# Mutating a minibinder against a Mesorhizobium HdeA/HdeB family protein

The target is an HdeA/HdeB family protein from Mesorhizobium.

Target sequence: MIRLTTTFAMAGLLVLVPSAPQARPLNSSERAEFVRNFSPGCMTEPNVKTIIKTFGGGRRELRQYCDCVGSYSARKLTVEQLTNSNVVASRIAQAWDYCIKKVFPGCDRSSRHCLWDQD

Starting binder sequence: MDEEIRKLFEEFKRLVKEEDPKMIPVAKELAEALEKSGATGEEAIKMRIYLAGSAEQIEAYEEKQ

Predicted structure:
């Protein structure tokens, strides 16, 4: 007879509890959810509205900008960082110049002139 | 544990929608509870995402003070 054998232990290794996940980036669904939560607040912020108007933008550009800031920030956050307000604020702040250039590609913040709106 | 966090999260969502100044201390309390729990399930991640996404609204309110 033979079957009692040796197949002892492989199940034991399967019960190794995986460690808690390491710091991990947000996946695409989580990033989209972050943007959905972020953009409404961003679009009502008076300073953001003023910046967009300064570059000659309307509501479309305001939405594009806020979606950009949310998306950029979400790509640079991990799940663990979402409860750290200082880190979240830092990622949002890093997004401003990138997203202005993305929404107004011919504009320079220092000059406040756009290529298509020359004075 | 989860139940206390759920109640705190529902309160936070309400306070944010109402722009109630209590959203500031409740945000801190929610963040601490989520960190302490170590929860990484889908529901906890959604709470973290909502909390982080509300940061601009909280910052804007604080600037009005």
């Amino acid at each position: 007879m033979i079957r009692l054998t040796t197949t002892f232990a492989m199940a034991g290794l399967l019960v190794l509890v995986p460690s808690a996940p390491q710091a991990r980036p947000l996946n695409s669904s989580e990033r989209a959810e972050f943007v959905r939560n972020f953009s409404p607040g961003c679009m009502t912020e008076p300073n953001v509205k003023t910046i967009i108007k300064t570059f000659g933008g309307g509501r479309r550009e305001l939405r594009q900008y806020c979606d950009c800031v949310g998306s950029y920030s979400a790509r640079k956050l991990t799940v663990e960082q979402l409860t750290n307000s200082n880190v979240v604020a830092s990622r949002i702040a890093q997004a401003w110049d990138y997203c202005i250039k993305k929404v107004f590609p011919g504009c320079d913040r220092s000059s406040r002139h756009c290529l298509w709106d020359q004075d | 544990m989860d139940e206390e966090i759920r109640k705190l999260f529902e309160e936070f969502k309400r306070l944010v929608k109402e722009e109630d100044p209590k959203m500031i201390p409740v945000a801190k309390e929610l963040a601490e509870a989520l960190e302490k729990s170590g929860a990484t399930g889908e529901e906890a991640i959604k709470m973290r995402i909502y909390l982080a996404g509300s940061a601009e609204q909280i910052e804007a309110y604080e600037e009005k003070q």

All structures and binding effects described here are computational predictions, and none is an experimental measurement.

## Trial 1: I49E and A52P

The mutations I49E and A52P make a much poorer predicted binder than the starting design, which remains the baseline. In the binder's third helix, Ile49 rests against target Glu30, Glu33 and Phe34, and Ala52 against target Phe34, Leu82 and Val88. The variant cannot be placed reliably on the target. Glutamate may be repelled by the acidic neighbours and proline may disrupt the helix; either could be responsible.

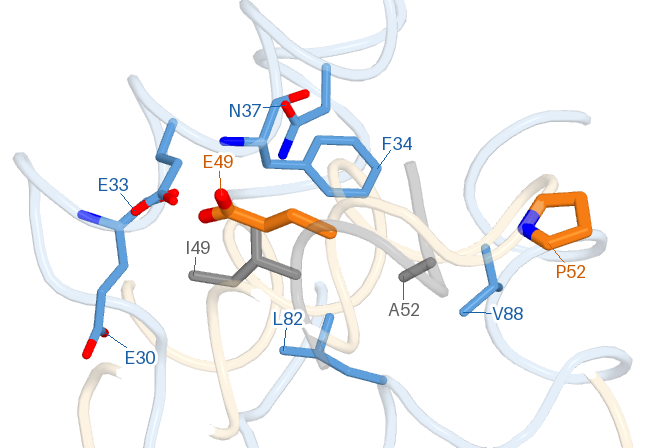
I49E and A52P overlaid on the baseline pose near target Glu30, Glu33, Phe34 and Leu82, with old side chains gray, new ones orange and target residues blue. Here and below, any dashes link polar atoms that lie close in one sampled model; some don't hold up in repeat predictions, and the text doesn't count them.

## Trial 2: R48V

With R48V, predicted affinity is much lower. Binder Arg48, in helix 3, hydrogen-bonds to the target's Val79 backbone and Thr83 while lying against Leu82 and Thr83. Valine is short and has no side-chain hydrogen-bond donor, which probably explains why no convincing binding mode emerges. Arg48 stays.

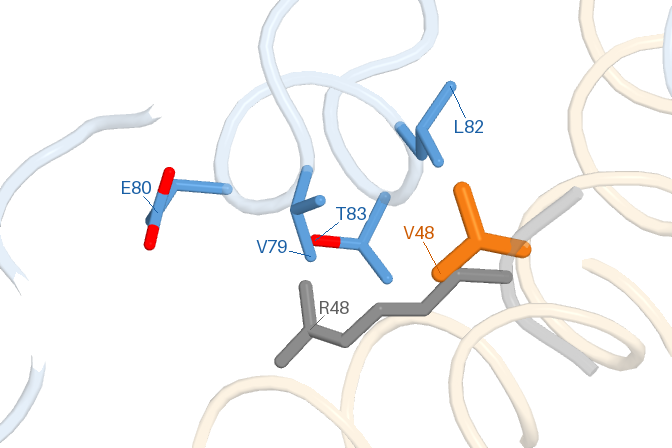
R48V overlaid on the baseline pose beside target Val79, Leu82 and Thr83.

## Trial 3: K64R

K64R gives a better predicted binder and becomes the baseline. At this position, near the end of binder helix 3, neither lysine nor arginine makes a lasting contact with the target, so the contacts do not explain the gain.

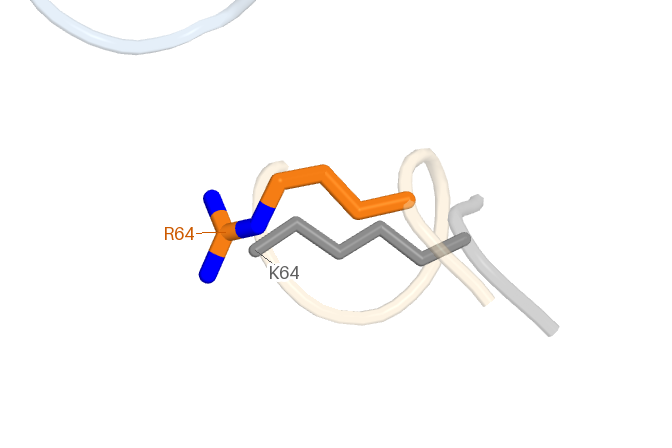
K64R with the old binder overlaid on the new pose and no target residue close enough to show.

## Trial 4: A52W

Predicted affinity is far lower with A52W, and the baseline keeps alanine. The methyl group of binder Ala52 fits against the target's hydrophobic Phe34, Leu82 and Val88. Tryptophan is also hydrophobic, but the variant has no reliable pose, suggesting that the space is too tight for its rings.

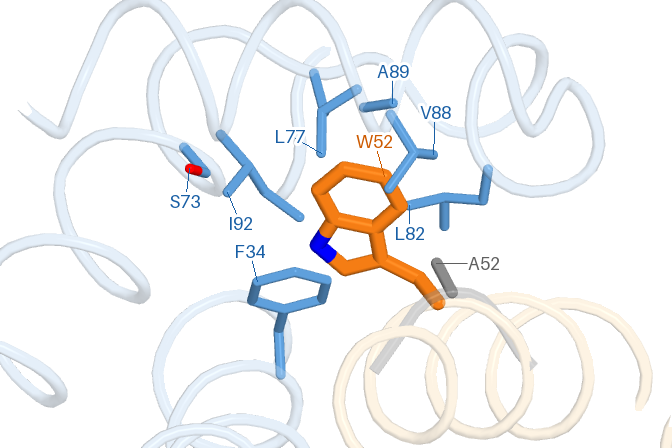
A52W overlaid on the baseline pose among target Phe34, Leu82, Val88 and Ile92.

## Trial 5: A31Q and I49R

Combining A31Q with I49R yields a much poorer predicted binder, and both are discarded. Binder Ala31, in helix 2, touches target Thr83, where glutamine may crowd it. Arginine at binder position 49 might seem suited to target Glu30 and Glu33, but it replaces a compact hydrophobic group beside Phe34. The variant's placement is uncertain, and the two effects cannot be separated.

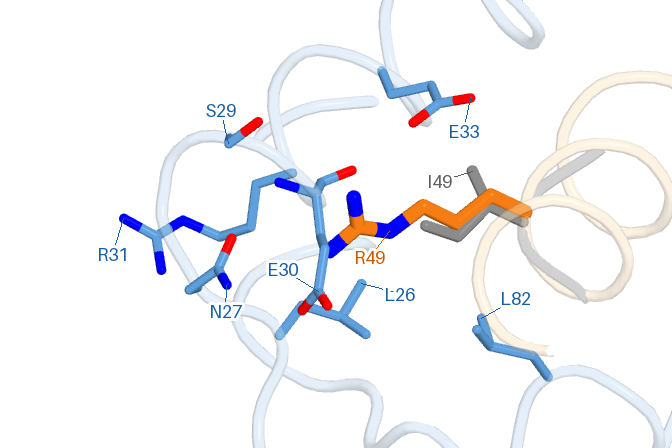
I49R overlaid on the baseline pose near target Leu26, Glu30, Glu33 and Leu82.

## Trial 6: K46S and E56F

Predicted affinity is higher with K46S and E56F, and the pair enters the baseline. In binder helix 3, Ser46 hydrogen-bonds to target Glu33, replacing the salt bridge made by Lys46. Binder Glu56 touched target Phe38 and Cys42 but placed a negative charge near target Glu45. Phe56 retains those contacts and also lies against target Glu45, Val48, Ile92 and Trp96.

Binder Arg64 now forms a salt bridge with target Glu45, and binder Glu63 no longer sits close to that like charge. Covering a hydrophobic patch while relieving repulsion plausibly explains the gain, although neither mutation is tested alone.

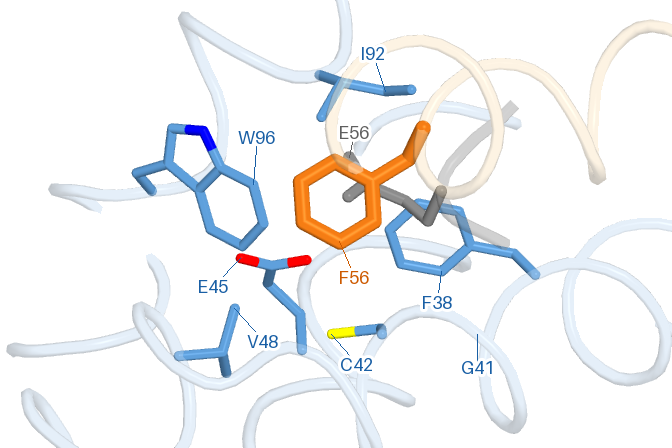
E56F beside target Phe38, Cys42, Glu45, Val48, Ile92 and Trp96.

## Trial 7: L51E

L51E makes a poorer predicted binder and is not kept. Leu51, in binder helix 3, lies against target Thr83, whereas glutamate only grazes target Leu82. Binder Glu35 also loses its packing against Thr83, and binder Arg48 loses its hydrogen bonds to the target's Val79 backbone and Thr83. The leucine appears to support this whole cluster in a way that a charged side chain cannot.

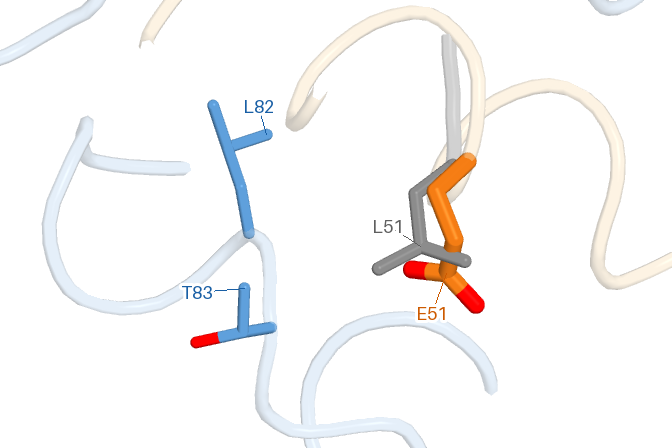
L51E next to target Leu82 and Thr83.

## Trial 8: I49R and E59Q

With I49R and E59Q, predicted affinity is much lower, so the baseline stands. No dependable pose is found. Binder Glu59, in helix 3, only brushes target Ser85 and Ala89, while binder Ile49 is well seated against target Glu30, Glu33 and Phe34. Arginine at position 49 is shared with trial 5, making it the likelier cause despite the favourable charges nearby.

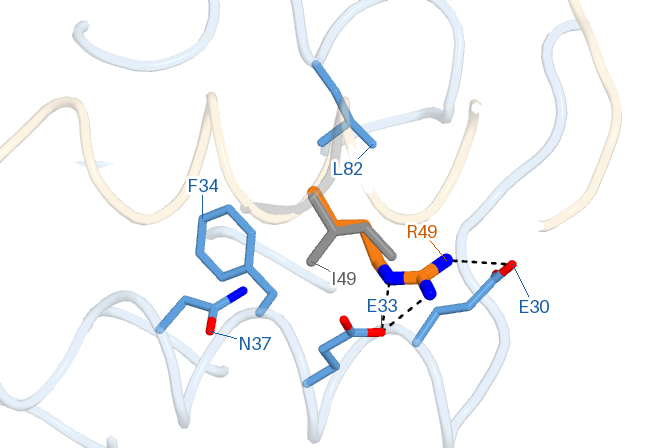
I49R near target Glu30, Glu33, Phe34, Asn37 and Leu82.

## Trial 9: I49Y

I49Y alone produces a far poorer predicted binder and is rejected. The variant has no well-defined position on the target. Tyrosine offers ample nonpolar surface, but its long, rigid side chain probably fits badly where isoleucine meets target Glu30, Glu33 and Phe34.

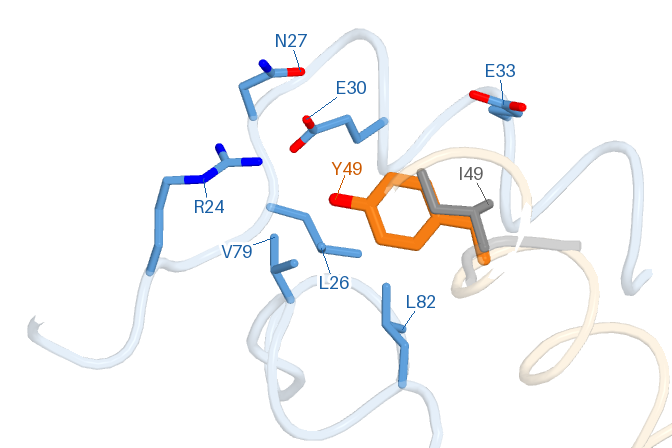
I49Y overlaid on the baseline pose near target Leu26, Glu30, Glu33 and Leu82.

## Trial 10: R48V and A52M

Predicted affinity is far lower for R48V with A52M, and neither is retained. The complex cannot be modelled with confidence. Removing binder Arg48, with its hydrogen bonds to target Val79 and Thr83, was enough to cause such a loss in trial 2. Methionine may also crowd target Phe34, Leu82 and Val88, but its own effect is hidden.

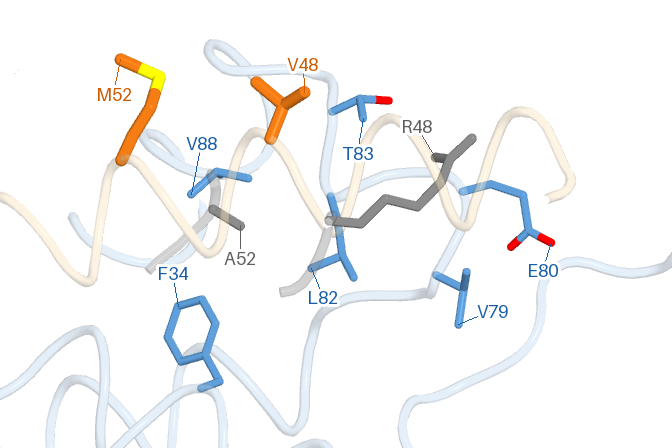
R48V and A52M overlaid on the baseline pose near target Phe34, Val79, Leu82, Thr83 and Val88.

## Trial 11: E35K and I49L

E35K and I49L together give a better predicted binder, which becomes the baseline. In binder helix 2, Lys35 still lies against target Thr83 but lacks the hydrogen bond that glutamate made, and binder Ala31 loses contact with that threonine.

Binder Leu49 keeps target Glu30 and Glu33 as neighbours, exchanges Phe34 for Leu26 and Leu82, and makes a backbone hydrogen bond to target Asn37. Leucine has the size of isoleucine but branches farther from the backbone, which may improve the fit. The gain belongs to the pair, however.

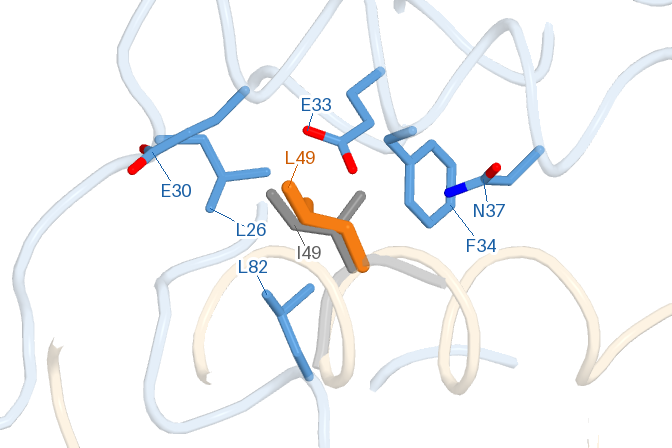
I49L among target Leu26, Glu30, Glu33, Phe34, Asn37 and Leu82.

## Trial 12: L49I and R64F

With L49I and R64F, predicted affinity is lower, and the baseline is unchanged. Binder Ile49 returns to target Phe34, giving up Leu26, Leu82 and the hydrogen bond to Asn37. Binder Phe64 trades the salt bridge with target Glu45 for contacts with target Asn47, Val48, Ile51 and Trp96. The binder shifts, its Ala31 regaining target Thr83 and its Ala60 leaving target Glu45. The new contacts apparently fail to offset the losses, though either mutation could be responsible.

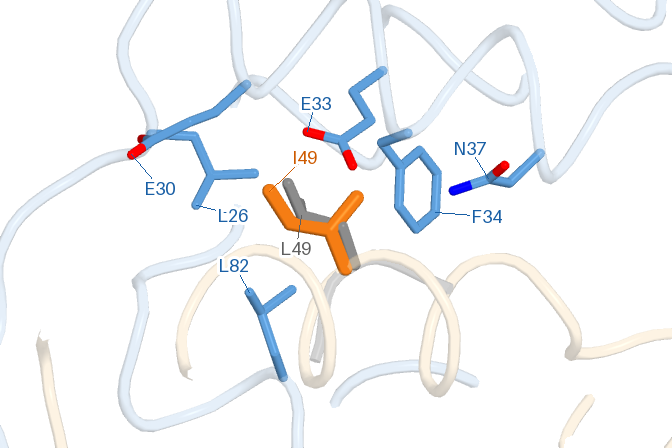
L49I near target Leu26, Glu30, Glu33, Phe34, Asn37 and Leu82.

## Trial 13: R48M and G53K

The variant carrying R48M and G53K is a much poorer predicted binder and is set aside. It settles into no credible pose. Methionine is long but cannot replace the hydrogen bonds from binder Arg48 to target Val79 and Thr83. Binder Gly53, also in helix 3, lightly touches target Phe34, Asn37 and Phe38, where lysine may lack room. Either change could explain the result.

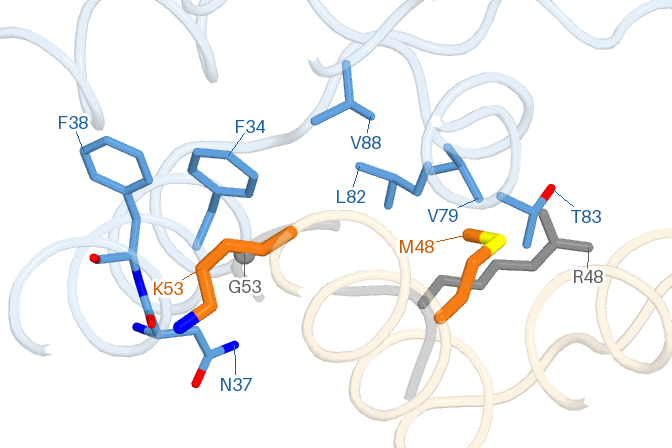
R48M and G53K overlaid on the baseline pose near target Phe34, Asn37, Phe38, Val79 and Thr83.

## Trial 14: K35L

K35L leaves predicted affinity about the same, so the baseline keeps Lys35. Both side chains rest against target Thr83, suggesting that this contact does not require a positive charge. Binder Arg48 loses its hydrogen bond to Thr83 with no evident net cost.

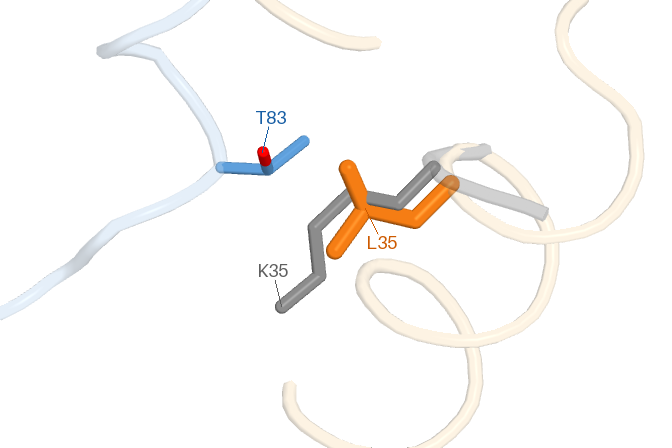
K35L beside target Thr83.

## Trial 15: F9Y and F56E

F9Y with F56E results in a poorer predicted binder, and neither is carried forward. Position 9, in binder helix 1, has no persistent target contact with either ring. Binder Glu56 reaches only target Phe38, abandoning Cys42, Glu45, Val48, Ile92 and Trp96. That lost packing is the likely cause, in agreement with trial 6, although an effect of Tyr9 on the binder's fold is possible.

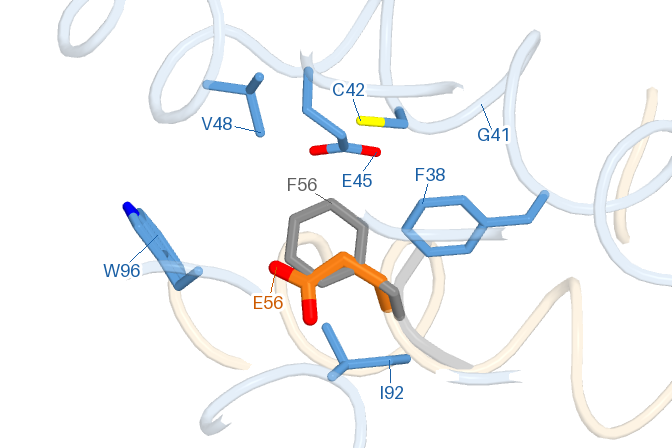
F56E near target Phe38, Cys42, Glu45, Val48, Ile92 and Trp96.

## Trial 16: I45V and E59K

Predicted affinity is essentially unchanged by I45V and E59K, and the baseline stays. In binder helix 3, Val45 preserves isoleucine's contact with target Glu30 and adds target Val79. Binder position 59 only skims target Ala89 with either charge. Both sites seem tolerant of these changes, unless their effects cancel.

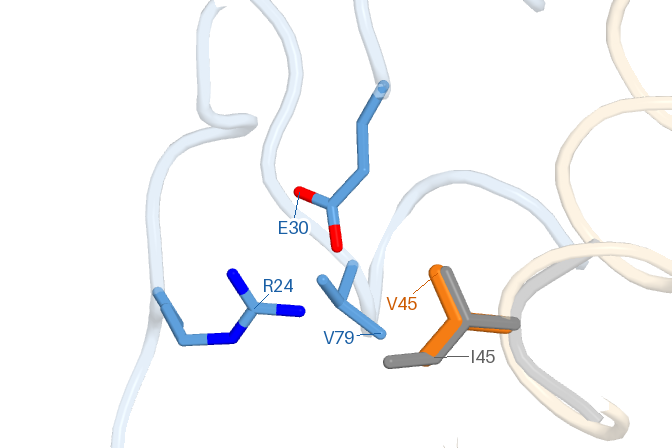
I45V near target Arg24, Glu30 and Val79.

## What the target wants from a binder

The best design comes from trial 11 and carries E35K, K46S, I49L, E56F and K64R. It is a far better predicted binder than the starting design, with a confidently modelled interface.

Final binder sequence: MDEEIRKLFEEFKRLVKEEDPKMIPVAKELAEALKKSGATGEEAISMRLYLAGSAFQIEAYEERQ

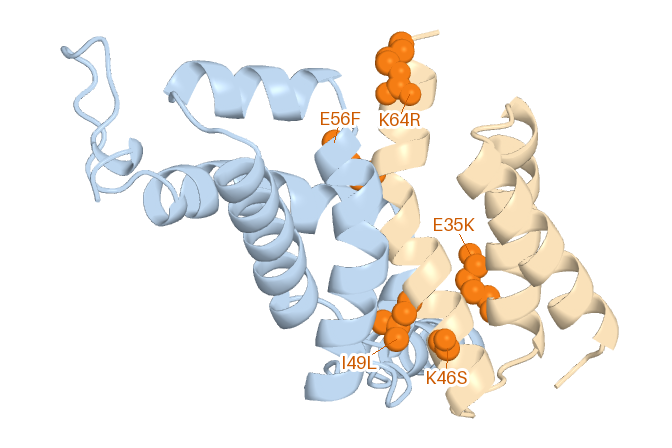
The final complex, with the target pale blue, the binder pale orange and side chains that differ from the start shown as orange spheres.

The predictions favour an interface carried by binder helix 3, with Leu34 and Lys35 of helix 2 resting against target Thr83. At binder position 48 they favour arginine, which reaches the target's Val79 backbone and Thr83, supported by a hydrophobic Leu51. Position 49 suits a medium-sized aliphatic side chain, leucine in the best design. Position 52 suits a small alanine against target Phe34, Leu82 and Val88, and position 56 a phenylalanine against target Phe38, Val48, Ile92 and Trp96. Binder Ser46 and Arg64 supply polar partners for target Glu33 and Glu45, respectively, while binder positions 35, 45 and 59 appear more permissive.

The predictions argue against valine at binder position 48, tyrosine at 49, glutamate at 51 and tryptophan at 52. On the weaker evidence of paired mutations, they also disfavour charged residues at 49, glutamate at 56, proline at 52 and a long side chain at 53.